# A minibinder against yeast N-alpha-acetyltransferase 30

The binder covers a tyrosine-rich helix, the loop before it and a neighbouring sheet edged with charged residues on N-alpha-acetyltransferase 30 from Saccharomyces cerevisiae. All structures and binding effects here come from evaluating computer-built interfaces, not from measurement.

Target sequence: MEIVYKPLDIRNEEQFASIKKLIDADLSEPYSIYVYRYFLNQWPELTYIAVDNKSGTPNIPIGCIVCKMDPHRNVRLRGYIGMLAVESTYRGHGIAKKLVEIAIDKMQREHCDEIMLETEVENSAALNLYEGMGFIRMKRMFRYYLNEGDAFKLILPLTEKSCTRSTFLMHGRLAT

Starting binder, with 68 residues and three helices: QIKDEEEFQEKLDEFHKKSSEKFEEYLEETGGSFRGFLRLFQKMLNKFLKSQDVSPEEFLDFLLKQSQ

Structure prediction before any mutation:
């Protein structure tokens, strides 16, 4: 196993199709292809893939991370980790952690003030991963009425502007 | 059909801004997931494309040109 991490080449149709397949594996109904194409075109530098150079298919992604980045209230630049997928046979080798580290580094170089994501409260592996990187529980979302498990909204402050706000949230009454 | 790509891009940029605002509202107010939002986004995008008389195939071709 030799895992290599690289940005998505959005002109590589095989990589695009493989990313779509990785994400669709967790869906009961896949999204239209142009939805994927649109999101990847908006932030092409914020999608990274993992490949296994020693596999029989060394150009096929076995993991991916898809992120977006937008101004928040014209005050902060906010990153968002939208999707993180690692093929089940490749889990437990630190691939997800490395993908997240690469994405954080890229968004930090793009001058993000903070990064946000969501994960289910029962997903202790994901919580351990993100909290170990400095993500803070910002809010618990109660999703019973959506027929889903509860989720935590997590934030990683990157700049002093965000750190001041996140420190207040961590000690305040907004996070439970 | 997309007859004026610059004009269409301006409309698409407006759509993008609206969808980003809706995304923040969706996550904050409903506690919904990113995957749940993508379902809403797909509906919004379909409605936008119909309003511009642009087929999904034409839109995909436009996006592929942008990635080159």
């Amino acid at each position: 196993m030799e895992i290599v991490y690289k940005p998505l080449d959005i002109r590589n149709e095989e990589q695009f199709a493989s990313i779509k397949k990785l994400i669709d594996a967790d869906l009961s109904e896949p999204y239209s292809i142009y939805v994927y194409r649109y999101f990847l075109n908006q932030w092409p530098e914020l999608t990274y893939i993992a490949v296994d150079n020693k596999s029989g298919t060394p150009n096929i992604p076995i993991g991916c991370i898809v992120c977006k980045m937008d101004p928040h209230r014209n005050v902060r630049l906010r990153g968002y980790i939208g999707m993180l997928a690692v093929e089940s046979t490749y889990r437990g080798h630190g691939i997800a952690k490395k993908l997240v580290e690469i994405a954080i580094d890229k968004m930090q170089r793009e001058h993000c003030d903070e990064i946000m994501l969501e994960t289910e409260v029962e997903n202790s592996a994901a919580l351990n991963l993100y909290e170990g990187m400095g993500f803070i529980r910002m809010k618990r979302m109660f999703r019973y009425y959506l027929n889903e498990g509860d989720a935590f909204k997590l934030i990683l402050p990157l700049t002093e502007k965000s750190c001041t706000r996140s420190t207040f949230l961590m000690h305040g009454r907004l996070a439970t | 059909q997309i007859k004026d790509e610059e004009e269409f891009q301006e409309k698409l940029d407006e759509f993008h801004k609206k969808s980003s605002e809706k995304f923040e509202e969706y996550l904050e107010e409903t506690g919904g997931s990113f995957r749940g939002f993508l379902r809403l986004f797909q509906k919004m995008l379909n409605k936008f494309l119909k309003s511009q008389d642009v087929s999904p195939e034409e839109f995909l071709d436009f996006l592929l040109k942008q990635s080159q």

Each candidate is built on and compared with the template, the best design so far.

## The central helix and the sheet's edge

The first candidate combines Leu38Phe and Gln42Glu. Binder Leu38 rests against target Tyr31, Phe39 and Met83, while binder Gln42 hydrogen-bonds to target Ser32. The pair is predicted to diminish binding. The phenylalanine adds target Val35 and the glutamate keeps the hydrogen bonds, so crowding or a partly buried charge may be the cost.

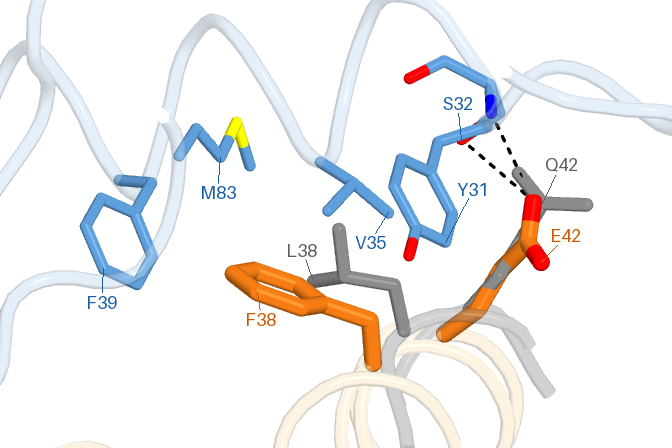
Leu38Phe and Gln42Glu near target Tyr31, Ser32 and Phe39, with old side chains gray, new ones orange and target residues blue. Each close-up shows one of several predicted models, with close polar atoms joined by dashes; the text follows the consensus of the predictions, so the two can differ.

Ser20Lys replaces a serine that hydrogen-bonds to target Asp70. The modelled interface deteriorates. Lysine forms a salt bridge there, but binder Phe34 loses target Tyr80 and Met83, suggesting that the longer side chain disturbs packing against the sheet.

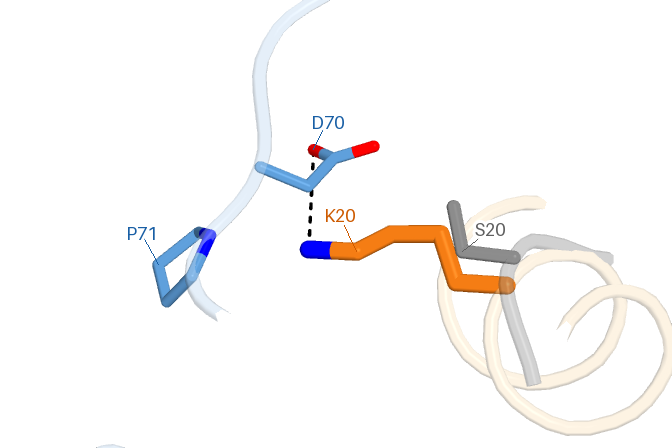
Ser20Lys beside target Asp70 and Pro71.

Gly32His changes a loop glycine that grazes target Glu118, Arg143 and Leu146, and Asn46Val changes a residue without a steady partner. This candidate is less likely to bind, by the model. It cannot be placed reliably on the target, so contacts offer no explanation.

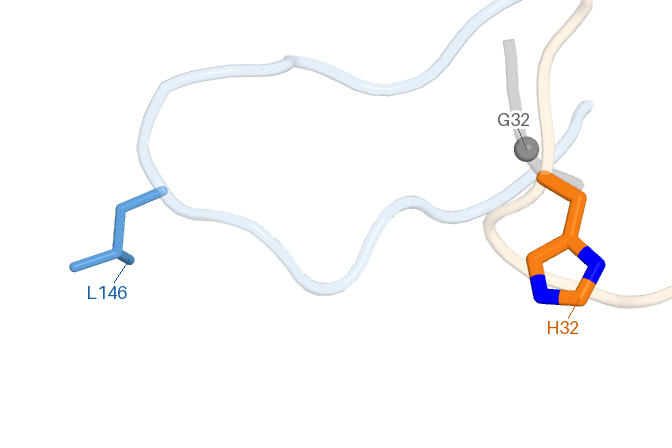
Gly32His beside target Leu146.

Glu28Asn and Ser33Asn alter residues that only brush the target, the first at Lys139 and Lys153, the second at Glu118, Arg143 and Glu148. Predicted binding is about the same, and the template stays. Binder Asn28 gains a hydrogen bond to target Lys153, perhaps offset by others lost elsewhere.

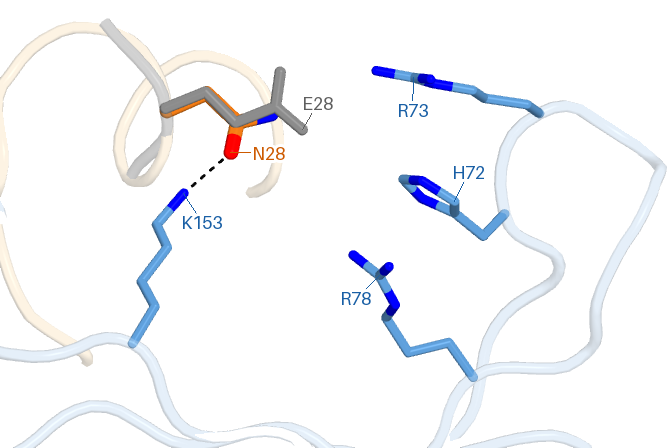
Glu28Asn among target His72, Arg78 and Lys153.

## The target's helix and surrounding loops

Arg35Ala trims an arginine that touches target Leu27 and hydrogen-bonds to the backbone of target Asp26. The modelled interface holds level, and the substitution is not kept. Only the backbone hydrogen bond to target Tyr31 remains, so the long side chain seems dispensable.

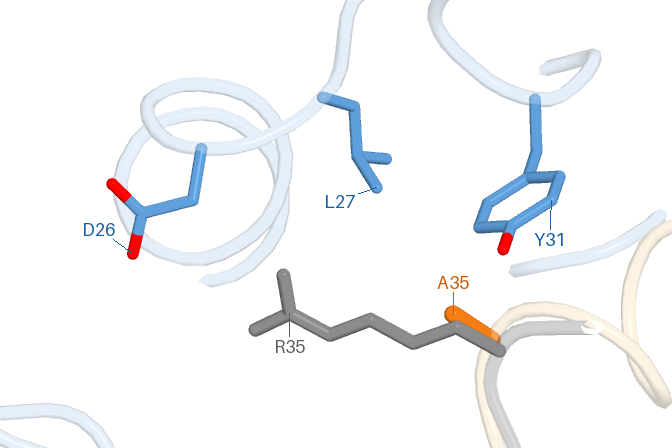
Arg35Ala near target Asp26, Leu27 and Tyr31.

His16Leu, paired with Gly32Val in the binder's loop, removes a histidine that hydrogen-bonds to target Tyr38 and lies against target Gln42 and Trp43. Predicted binding diminishes, and no dependable bound structure emerges. Leucine cannot make that hydrogen bond, but either substitution could be responsible.

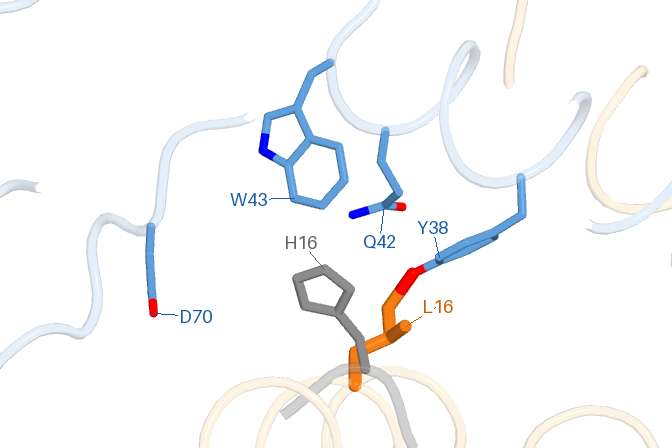
His16Leu near target Tyr38, Gln42 and Trp43.

Gly32Arg and Leu38Met change the same glycine and the leucine facing target Tyr31, Phe39 and Met83. The candidate is about as likely to bind, by the model, and is set aside. Flexible methionine keeps the leucine's partners, and binder Arg32 makes a backbone hydrogen bond to target Tyr144. Glycine is apparently not essential here.

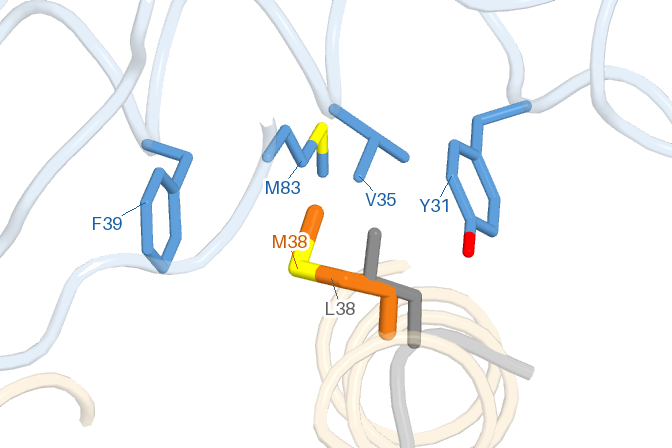
Leu38Met against target Tyr31, Phe39 and Met83.

## Polar contacts and the hydrophobic centre

Glu24Asp shortens a side chain salt-bridged to target Arg78, while Asn46Asp puts a charge on an unpartnered position. The modelled interface improves, and both substitutions enter the template. Binder Asp24 trades the bridge for contact with target His72, and binder Asp46 hydrogen-bonds to target Tyr34. A carboxylate is a good acceptor for a tyrosine hydroxyl, though either change may supply the gain.

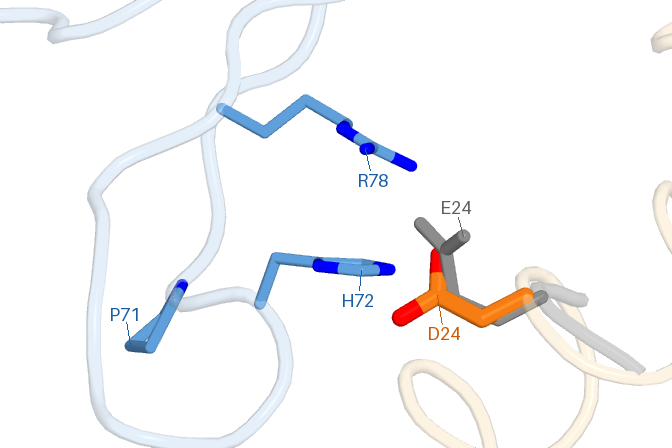
Glu24Asp near target Pro71, His72 and Arg78.

Phe34Leu removes a ring lying against target Phe39, Tyr80, Gly82 and Met83, and Gln42Glu again alters the partner of target Ser32. Together they are predicted to diminish binding. The glutamate keeps its contacts, but leucine loses target Phe39 and Met83 and may underfill this hydrophobic site.

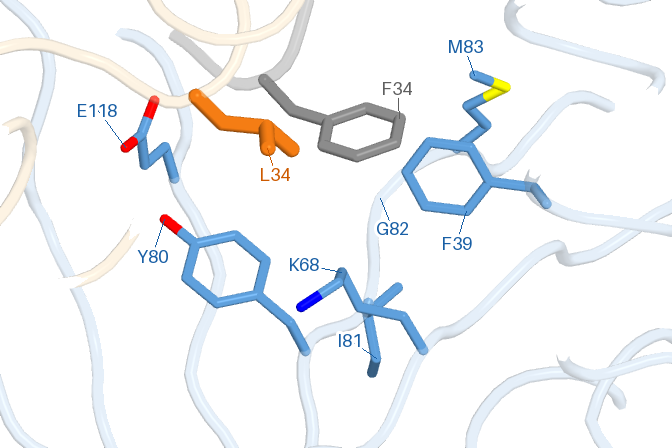
Phe34Leu among target Phe39, Tyr80, Gly82 and Met83.

Leu38Met and Gln42Glu next change the residues facing target Tyr31 and Ser32. The modelled interface deteriorates. Their own contacts largely persist, though binder Asp46 loses its hydrogen bond to target Tyr34. Methionine is tolerated alongside Gly32Arg, so suspicion falls on the glutamate, whose charge may be costly to take out of water.

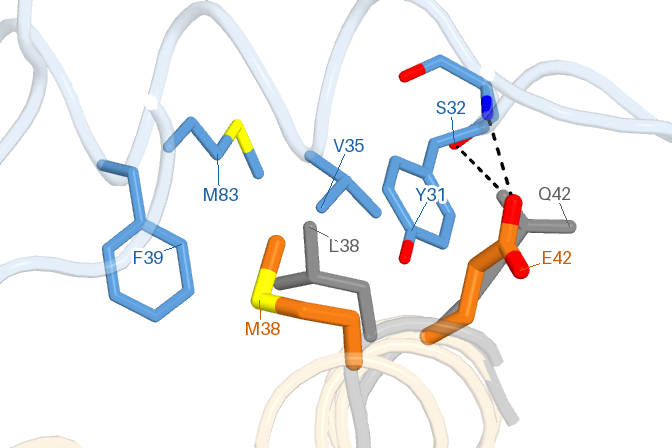
Gln42Glu and Leu38Met near target Tyr31, Ser32 and Val35.

Leu27Ile changes a binder leucine touching target Tyr80, and Arg35Lys a residue with a backbone hydrogen bond to target Tyr31. The pair is predicted to boost binding slightly and is carried forward. Isoleucine only skims the target, lysine keeps the bond and reaches target Leu27, and binder Glu28 gains a salt bridge with target Arg78. These additions may just outweigh the looser packing.

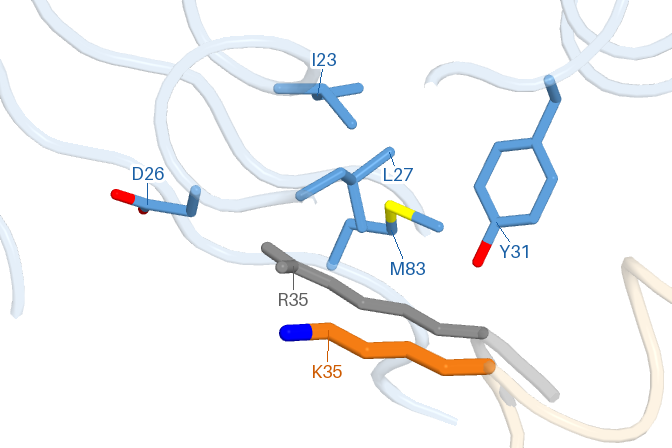
Arg35Lys near target Asp26, Leu27 and Tyr31.

## Along the target's helix

Phe41Val shrinks a side chain that meets target Val35, Tyr38 and Phe39. This candidate is more likely to bind, by the model, and becomes the template. Valine retains only target Tyr38, but binder Phe15 and Leu45 now also reach that ring. The smaller residue probably lets its neighbours close around the tyrosine.

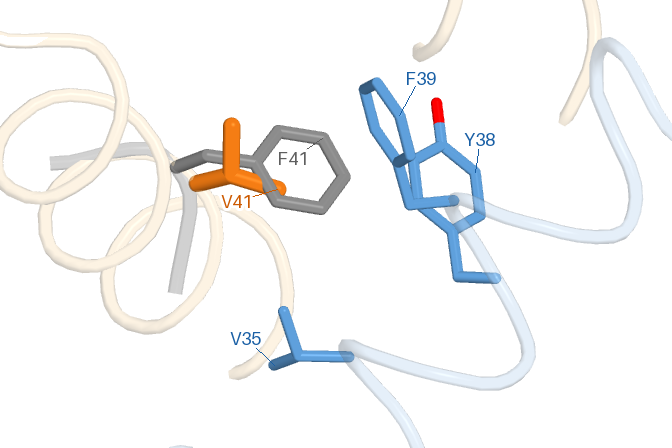
Phe41Val against target Val35, Tyr38 and Phe39.

Arg39Lys alters a contact with target Tyr31 and the backbone of target Glu29, and Ser67Ala alters one with target Ile10. Predicted binding hardly moves, so neither is kept. Both positions retain their partners, and lysine adds a salt bridge with target Glu29, perhaps worth little in competition with water.

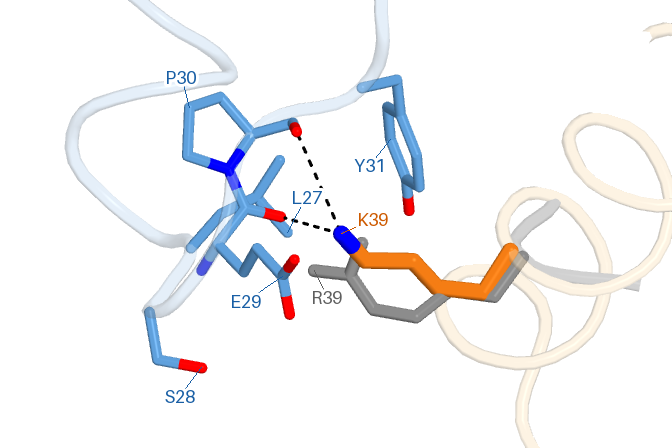
Arg39Lys beside target Glu29, Pro30 and Tyr31.

Leu38Met, facing target Tyr31 and Phe39, now accompanies Leu60Asp, which replaces a leucine against target Ile33, Tyr34 and Arg37. The modelled interface is no better or worse, leaving the template in place. Methionine adds target Met83, while aspartate loses target Ile33 and forms a salt bridge with target Arg37, plausibly an even trade.

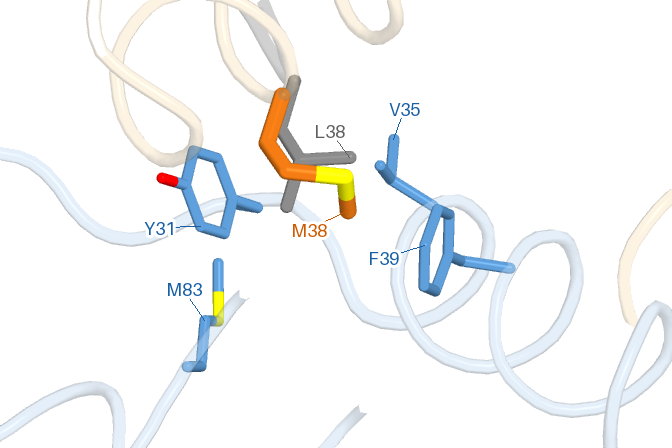
Leu38Met among target Tyr31, Val35, Phe39 and Met83.

Gly32Tyr enlarges the glycine near target Arg143 and Leu146, and Pro56Met replaces a proline touching target Tyr34. The candidate is far less likely to bind, by the model, and has no trustworthy placement. A strained loop or the loss of proline's rigidity could be responsible, but contacts cannot settle it.

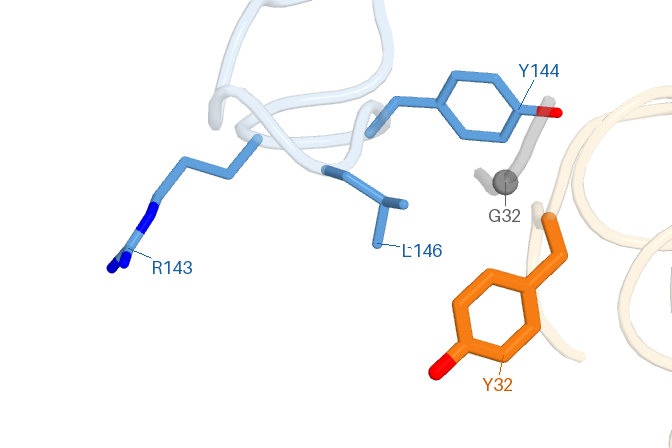
Gly32Tyr near target Arg143, Tyr144 and Leu146.

Val41Leu and Leu45Lys change residues that both touch target Tyr38, with binder Leu45 also meeting target Tyr34. The modelled interface deteriorates sharply, and the binder's position becomes uncertain. Burying a lysine beside these rings is a plausible cause, although added bulk at binder position 41 may contribute.

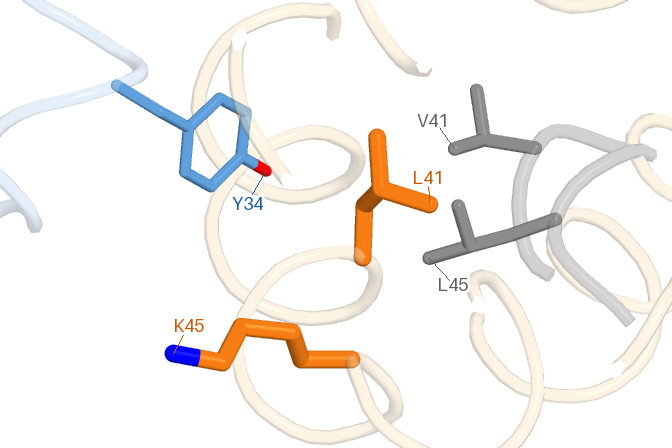
Leu45Lys and Val41Leu with target Tyr34, the old binder overlaid on the new pose.

## The whole interface

The best design carries Glu24Asp, Leu27Ile, Arg35Lys, Phe41Val and Asn46Asp. By the model, it is far more likely to bind than the starting design, with moderate confidence in its interface.

Final sequence: QIKDEEEFQEKLDEFHKKSSEKFDEYIEETGGSFKGFLRLVQKMLDKFLKSQDVSPEEFLDFLLKQSQ

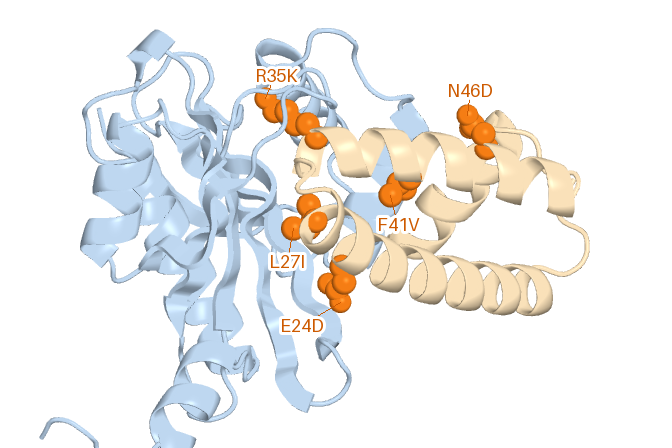
The final complex, with the target pale blue, the binder pale orange and side chains that differ from the start as orange spheres.

The predictions favor a close hydrophobic fit around target Tyr34 and Tyr38, supplied by binder residues including Phe15, Val41, Leu45, Pro56 and Phe59. Valine in place of phenylalanine at binder position 41 is the only gain traced to a single substitution. Between the target's Tyr31 and its sheet, the favored designs keep binder Phe34 and Leu38, with methionine apparently tolerated at 38.

Around this core, the predictions favor hydrogen bonds from binder His16, a small Ser20 and a neutral Gln42, along with the aspartate pair at 24 and 46. Binder position 35 is permissive. They argue against lysine at binder position 20 and, from paired substitutions only, against glutamate at 42, lysine at 45, and histidine, valine or tyrosine at 32. An added salt bridge does not reliably boost predicted binding, especially when it costs hydrophobic packing.